User: My target is the UPF0346 protein LAR_0745 from Limosilactobacillus reuteri subsp. reuteri.

Target sequence: MRMSFYQFLMTQRNPNSADEVQQFANNAFFDTTFPKHSEDFDEISHYLEENADYLPSMTIFDEAWQRYIDAMN

Starting minibinder: MIKIVKLEYVEKLGKNILYFKAIDEDGNKIIIDVSGGNIAVLLAQDDDEEDLDLYPVELDEEDKEKIRKAYEKYKQ

Where does the binder sit?

Reply: Its strands cover the target's helical residues Y6, Q7, M10, T11 and F29, and it also reaches loop residues M1, M3, R13, K36 and H37. All structures and changes in binding here are predictions, not measurements.

User: What does the binder mutation D51->L do?

Reply: Loop residue D51 only grazes target H37. The mutant scores about level with the start, which remains the working design. L51 rests against H37 and forms a backbone hydrogen bond with it, but contacts lost elsewhere with target M3 and Q7 may offset that.

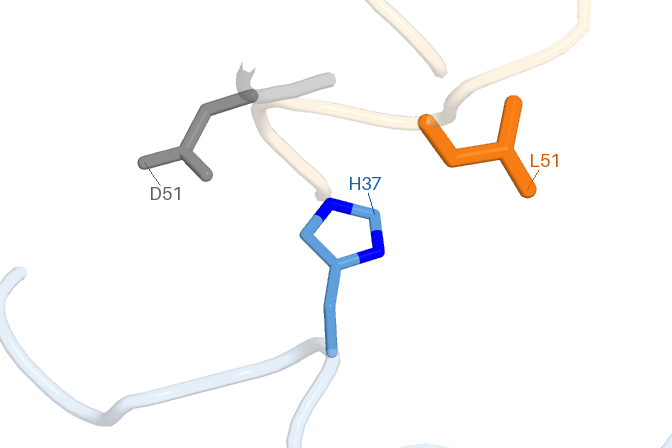
D51->L beside target H37, with the old side chain gray, the new one orange and target residues blue. Here and below, any dashes link polar atoms that lie close in one sampled model; a bond that most other predictions lack is treated as absent in the text.

User: What about V34->G, D47->E and L54->F?

Reply: Only L54, on strand 5, steadily contacts the target, at K36 and H37. This mutant scores slightly below the working design. Its placement is uncertain, so contacts cannot explain why.

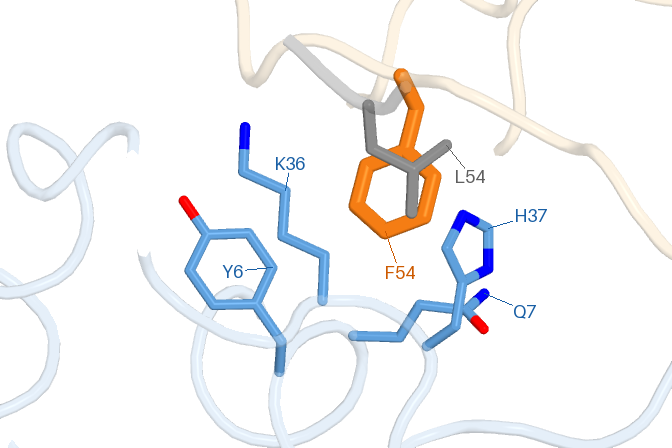
L54->F with target Y6, Q7, K36 and H37.

User: And G14->I, D33->W and L54->W?

Reply: G14 on strand 1 skims target A71 and M72, D33 on strand 3 meets target M3 and hydrogen-bonds to Q7, and L54 lies against target K36 and H37. Binding is predicted to be weaker. No reliable pose emerges, though the added bulk may be hard to fit.

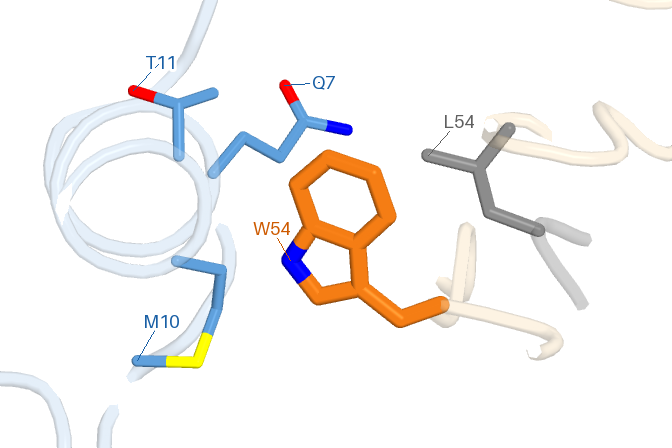
L54->W with target Q7, M10 and T11.

User: How about L13->Y, Y19->F and P56->M?

Reply: These strand residues touch target M3, M1 and F29, respectively. The mutant is predicted to bind worse, and without a dependable structure the cause stays open.

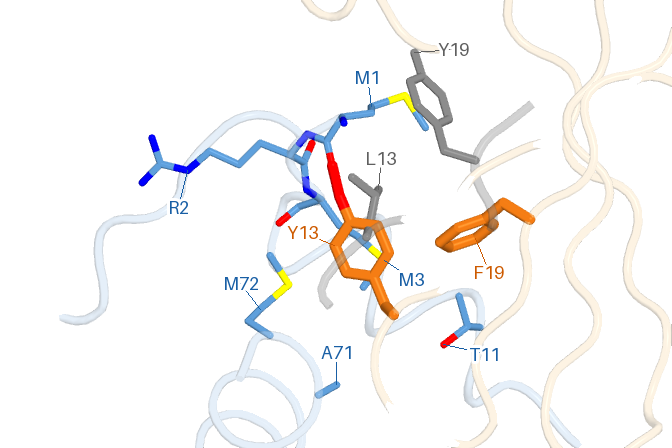
L13->Y and Y19->F near target M1, M3, A71 and M72.

User: What happens with L13->H, K15->H and L42->W?

Reply: L13 meets target M3, loop residue K15 brushes target A71 and N73, and L42 on strand 4 sits against target Y6 and Q7. The combination scores below the working design. Its binding geometry is unresolved, and no single mutation can be blamed.

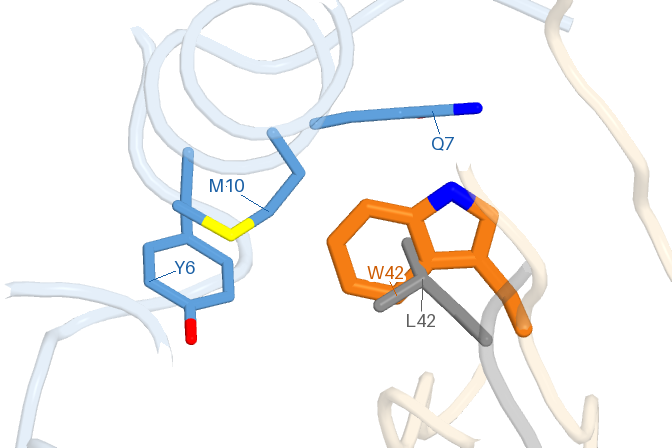
L42->W with target Y6, Q7 and M10.

User: And L52->Y alone?

Reply: Loop residue L52 makes a backbone hydrogen bond to target H37. The mutant is predicted to bind slightly more tightly and becomes the working design. Tyrosine keeps that bond and also lies against H37, so its ring probably supplies the small gain.

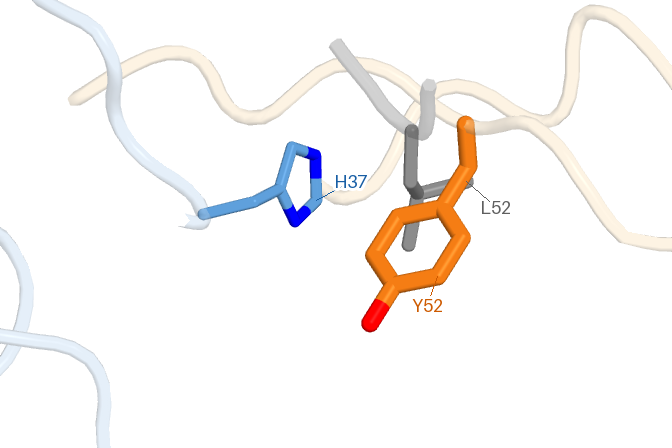
L52->Y beside target H37.

User: What do L13->I, I31->S and N38->Y do?

Reply: L13 now touches target M1 and M3, I31 on strand 3 grazes target Q7, and N38 on strand 4 hydrogen-bonds to the backbone of target T11. Predicted binding is essentially unchanged, so the working design stays. I13 contacts target M3 and M72, and Y38 hydrogen-bonds to target N14, but lost hydrogen bonds to target Q7 and K36 may cancel any benefit.

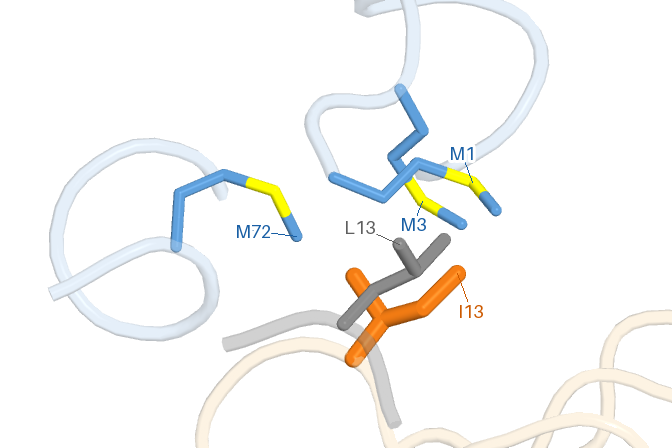
L13->I with target M1, M3 and M72.

User: What about E11->F, I17->Y and P56->Y?

Reply: E11 on strand 1 has no lasting target contact. I17 on strand 2 rests on target M3 and F8, and P56 on target Y6 and F29. This mutant is predicted to bind far more weakly. Its pose is unreliable, but large rings may crowd places that isoleucine and proline already fill.

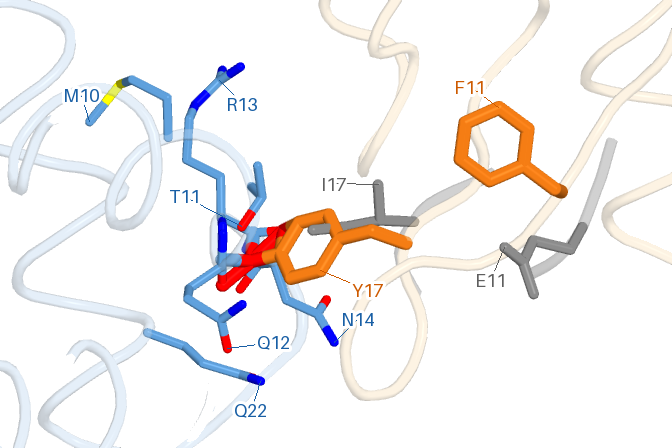
I17->Y and E11->F with target M10, T11, Q12 and R13.

User: And E11->A, I17->F and D53->Y?

Reply: E11 and I17 start as before, while D53 on strand 5 brushes target H37. The mutant scores far below the working design and cannot be placed reliably. A ring at position 17 is again a suspect, as is losing E11, though neither is tested alone.

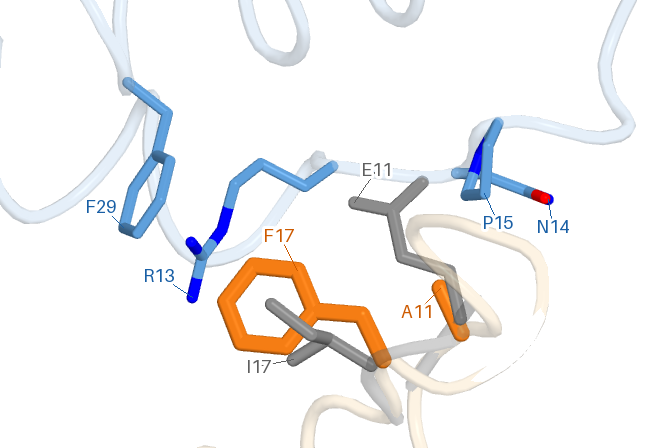
I17->F and E11->A with target R13, N14, P15 and F29.

User: How do G14->V, I17->V, D33->F and P56->W fare?

Reply: G14 lies near target A71 and M72, I17 and P56 make the hydrophobic contacts just described, and D33 hydrogen-bonds to target Q7. Predicted binding is worse. There is no trustworthy pose, but phenylalanine's side chain cannot make that hydrogen bond, which may contribute.

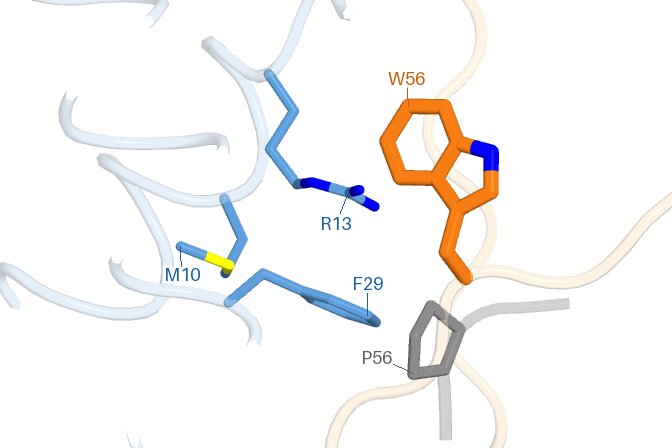
P56->W with target M10, R13 and F29.

User: What about V34->A, N38->T and Y71->F?

Reply: N38 bonds to the backbone of target T11, while V34 on strand 3 and Y71 in the helix lack steady target contacts. The mutant is predicted to bind far worse. With its placement uncertain, contacts give no explanation; the binder's own fold might be disturbed.

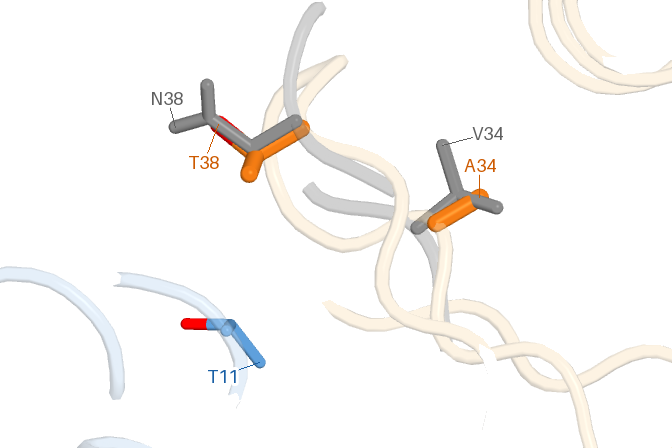
N38->T and V34->A with target T11.

User: And D33->N, N38->G and A40->G?

Reply: D33 and N38 hydrogen-bond to target Q7 and T11, respectively, and A40 on strand 4 sits against target M10 and T11. This mutant scores far above the working design and replaces it. N33 keeps the Q7 bond and touches target M3, while both glycines only skim the target. Binder I17 gains contact with target A71, and binder S35 with target T11. Removing side chains may let the sheet settle against the helix, though the three effects cannot be separated.

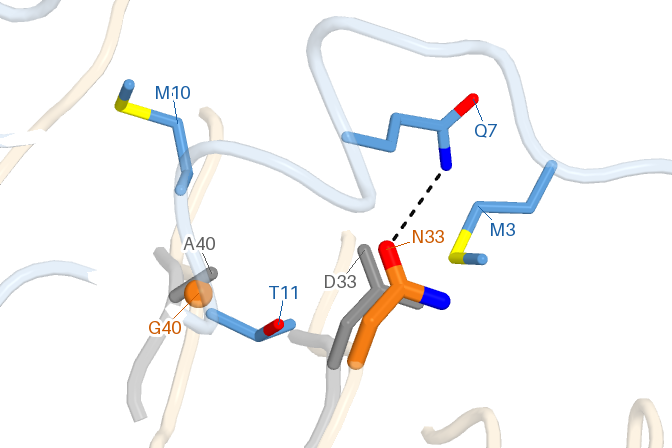
D33->N and A40->G with target M3, Q7, M10 and T11.

User: What happens with S35->N, G38->S, L42->Y and L54->W?

Reply: S35 touches target T11, which G38 grazes. L42 meets target Y6 and Q7, and L54 meets target K36 and H37. Far weaker binding is predicted, with no dependable pose. Every replacement is larger, so crowding is plausible, but its location is unclear.

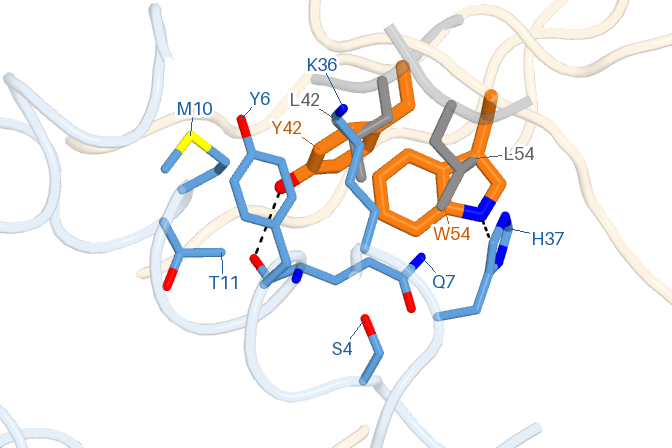
L54->W and L42->Y with target Y6, Q7, K36 and H37.

User: And I39->L alone?

Reply: I39 on strand 4 lightly touches target M10 and T11. The mutant scores below the working design. Leucine makes the same faint contacts, and binder L42 even gains one with M10, so the contacts do not explain the drop.

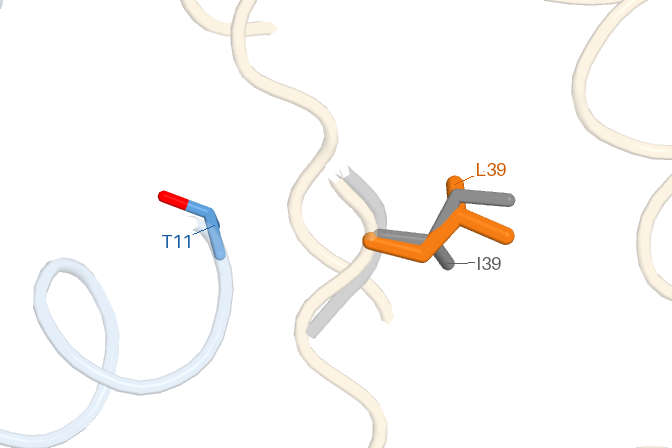
I39->L beside target T11.

User: What about G14->A, S35->L, L42->F and D46->G?

Reply: G14 skims target A71 and M72, S35 meets target T11, L42 meets target Y6 and Q7, and loop residue D46 has no steady target partner. The mutant is predicted to bind more tightly and becomes the working design. A14 now rests on target M72, L35 adds target F8, and F42 adds target M10, while G46 stays unengaged. Broader hydrophobic contact probably helps, though no mutation is isolated.

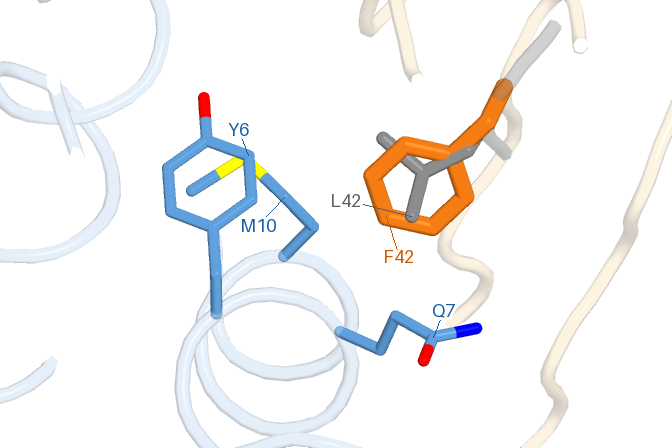
L42->F with target Y6, Q7 and M10.

User: Which design is best overall?

Reply: This working design, carrying G14->A, D33->N, S35->L, N38->G, A40->G, L42->F, D46->G and L52->Y. It is predicted to bind far better than the start, with a confidently modelled interface.

Final sequence: MIKIVKLEYVEKLAKNILYFKAIDEDGNKIIINVLGGGIGVFLAQGDDEEDYDLYPVELDEEDKEKIRKAYEKYKQ

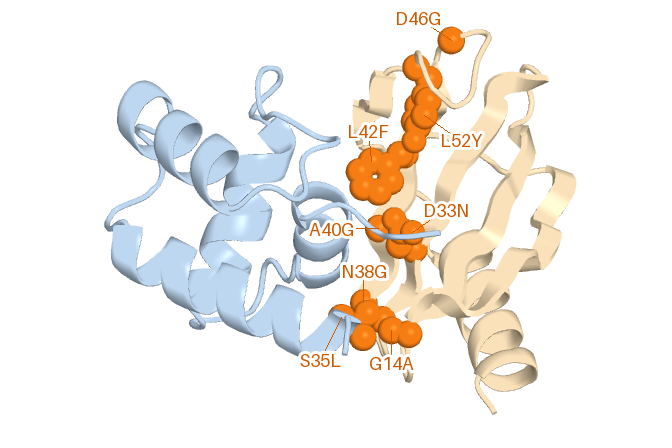
The final complex, with the target pale blue, the binder pale orange and side chains that differ from the start as orange spheres.

User: So what does this target want from a binder?

Reply: The predictions favor a largely hydrophobic sheet, with F42 against target Y6, Q7 and M10, L35 against target F8 and T11, and glycines at binder positions 38 and 40. Around these, L13 and Y19 cover target M1, small A14 meets target M72, I17 meets target M3 and A71, L54 meets target Q7 and H37, and P56 meets target Y6 and F29.

The favored polar links are N33's hydrogen bond to target Q7, E58's salt bridge with target R13, and the backbone bond from aromatic Y52 to target H37.

The predictions disfavor leucine at 39, and mutants with aromatic rings at 17, 33 or 54 or replacements for P56. Apart from positions 39 and 52, the tested preferences come from combined mutations, so each is tentative.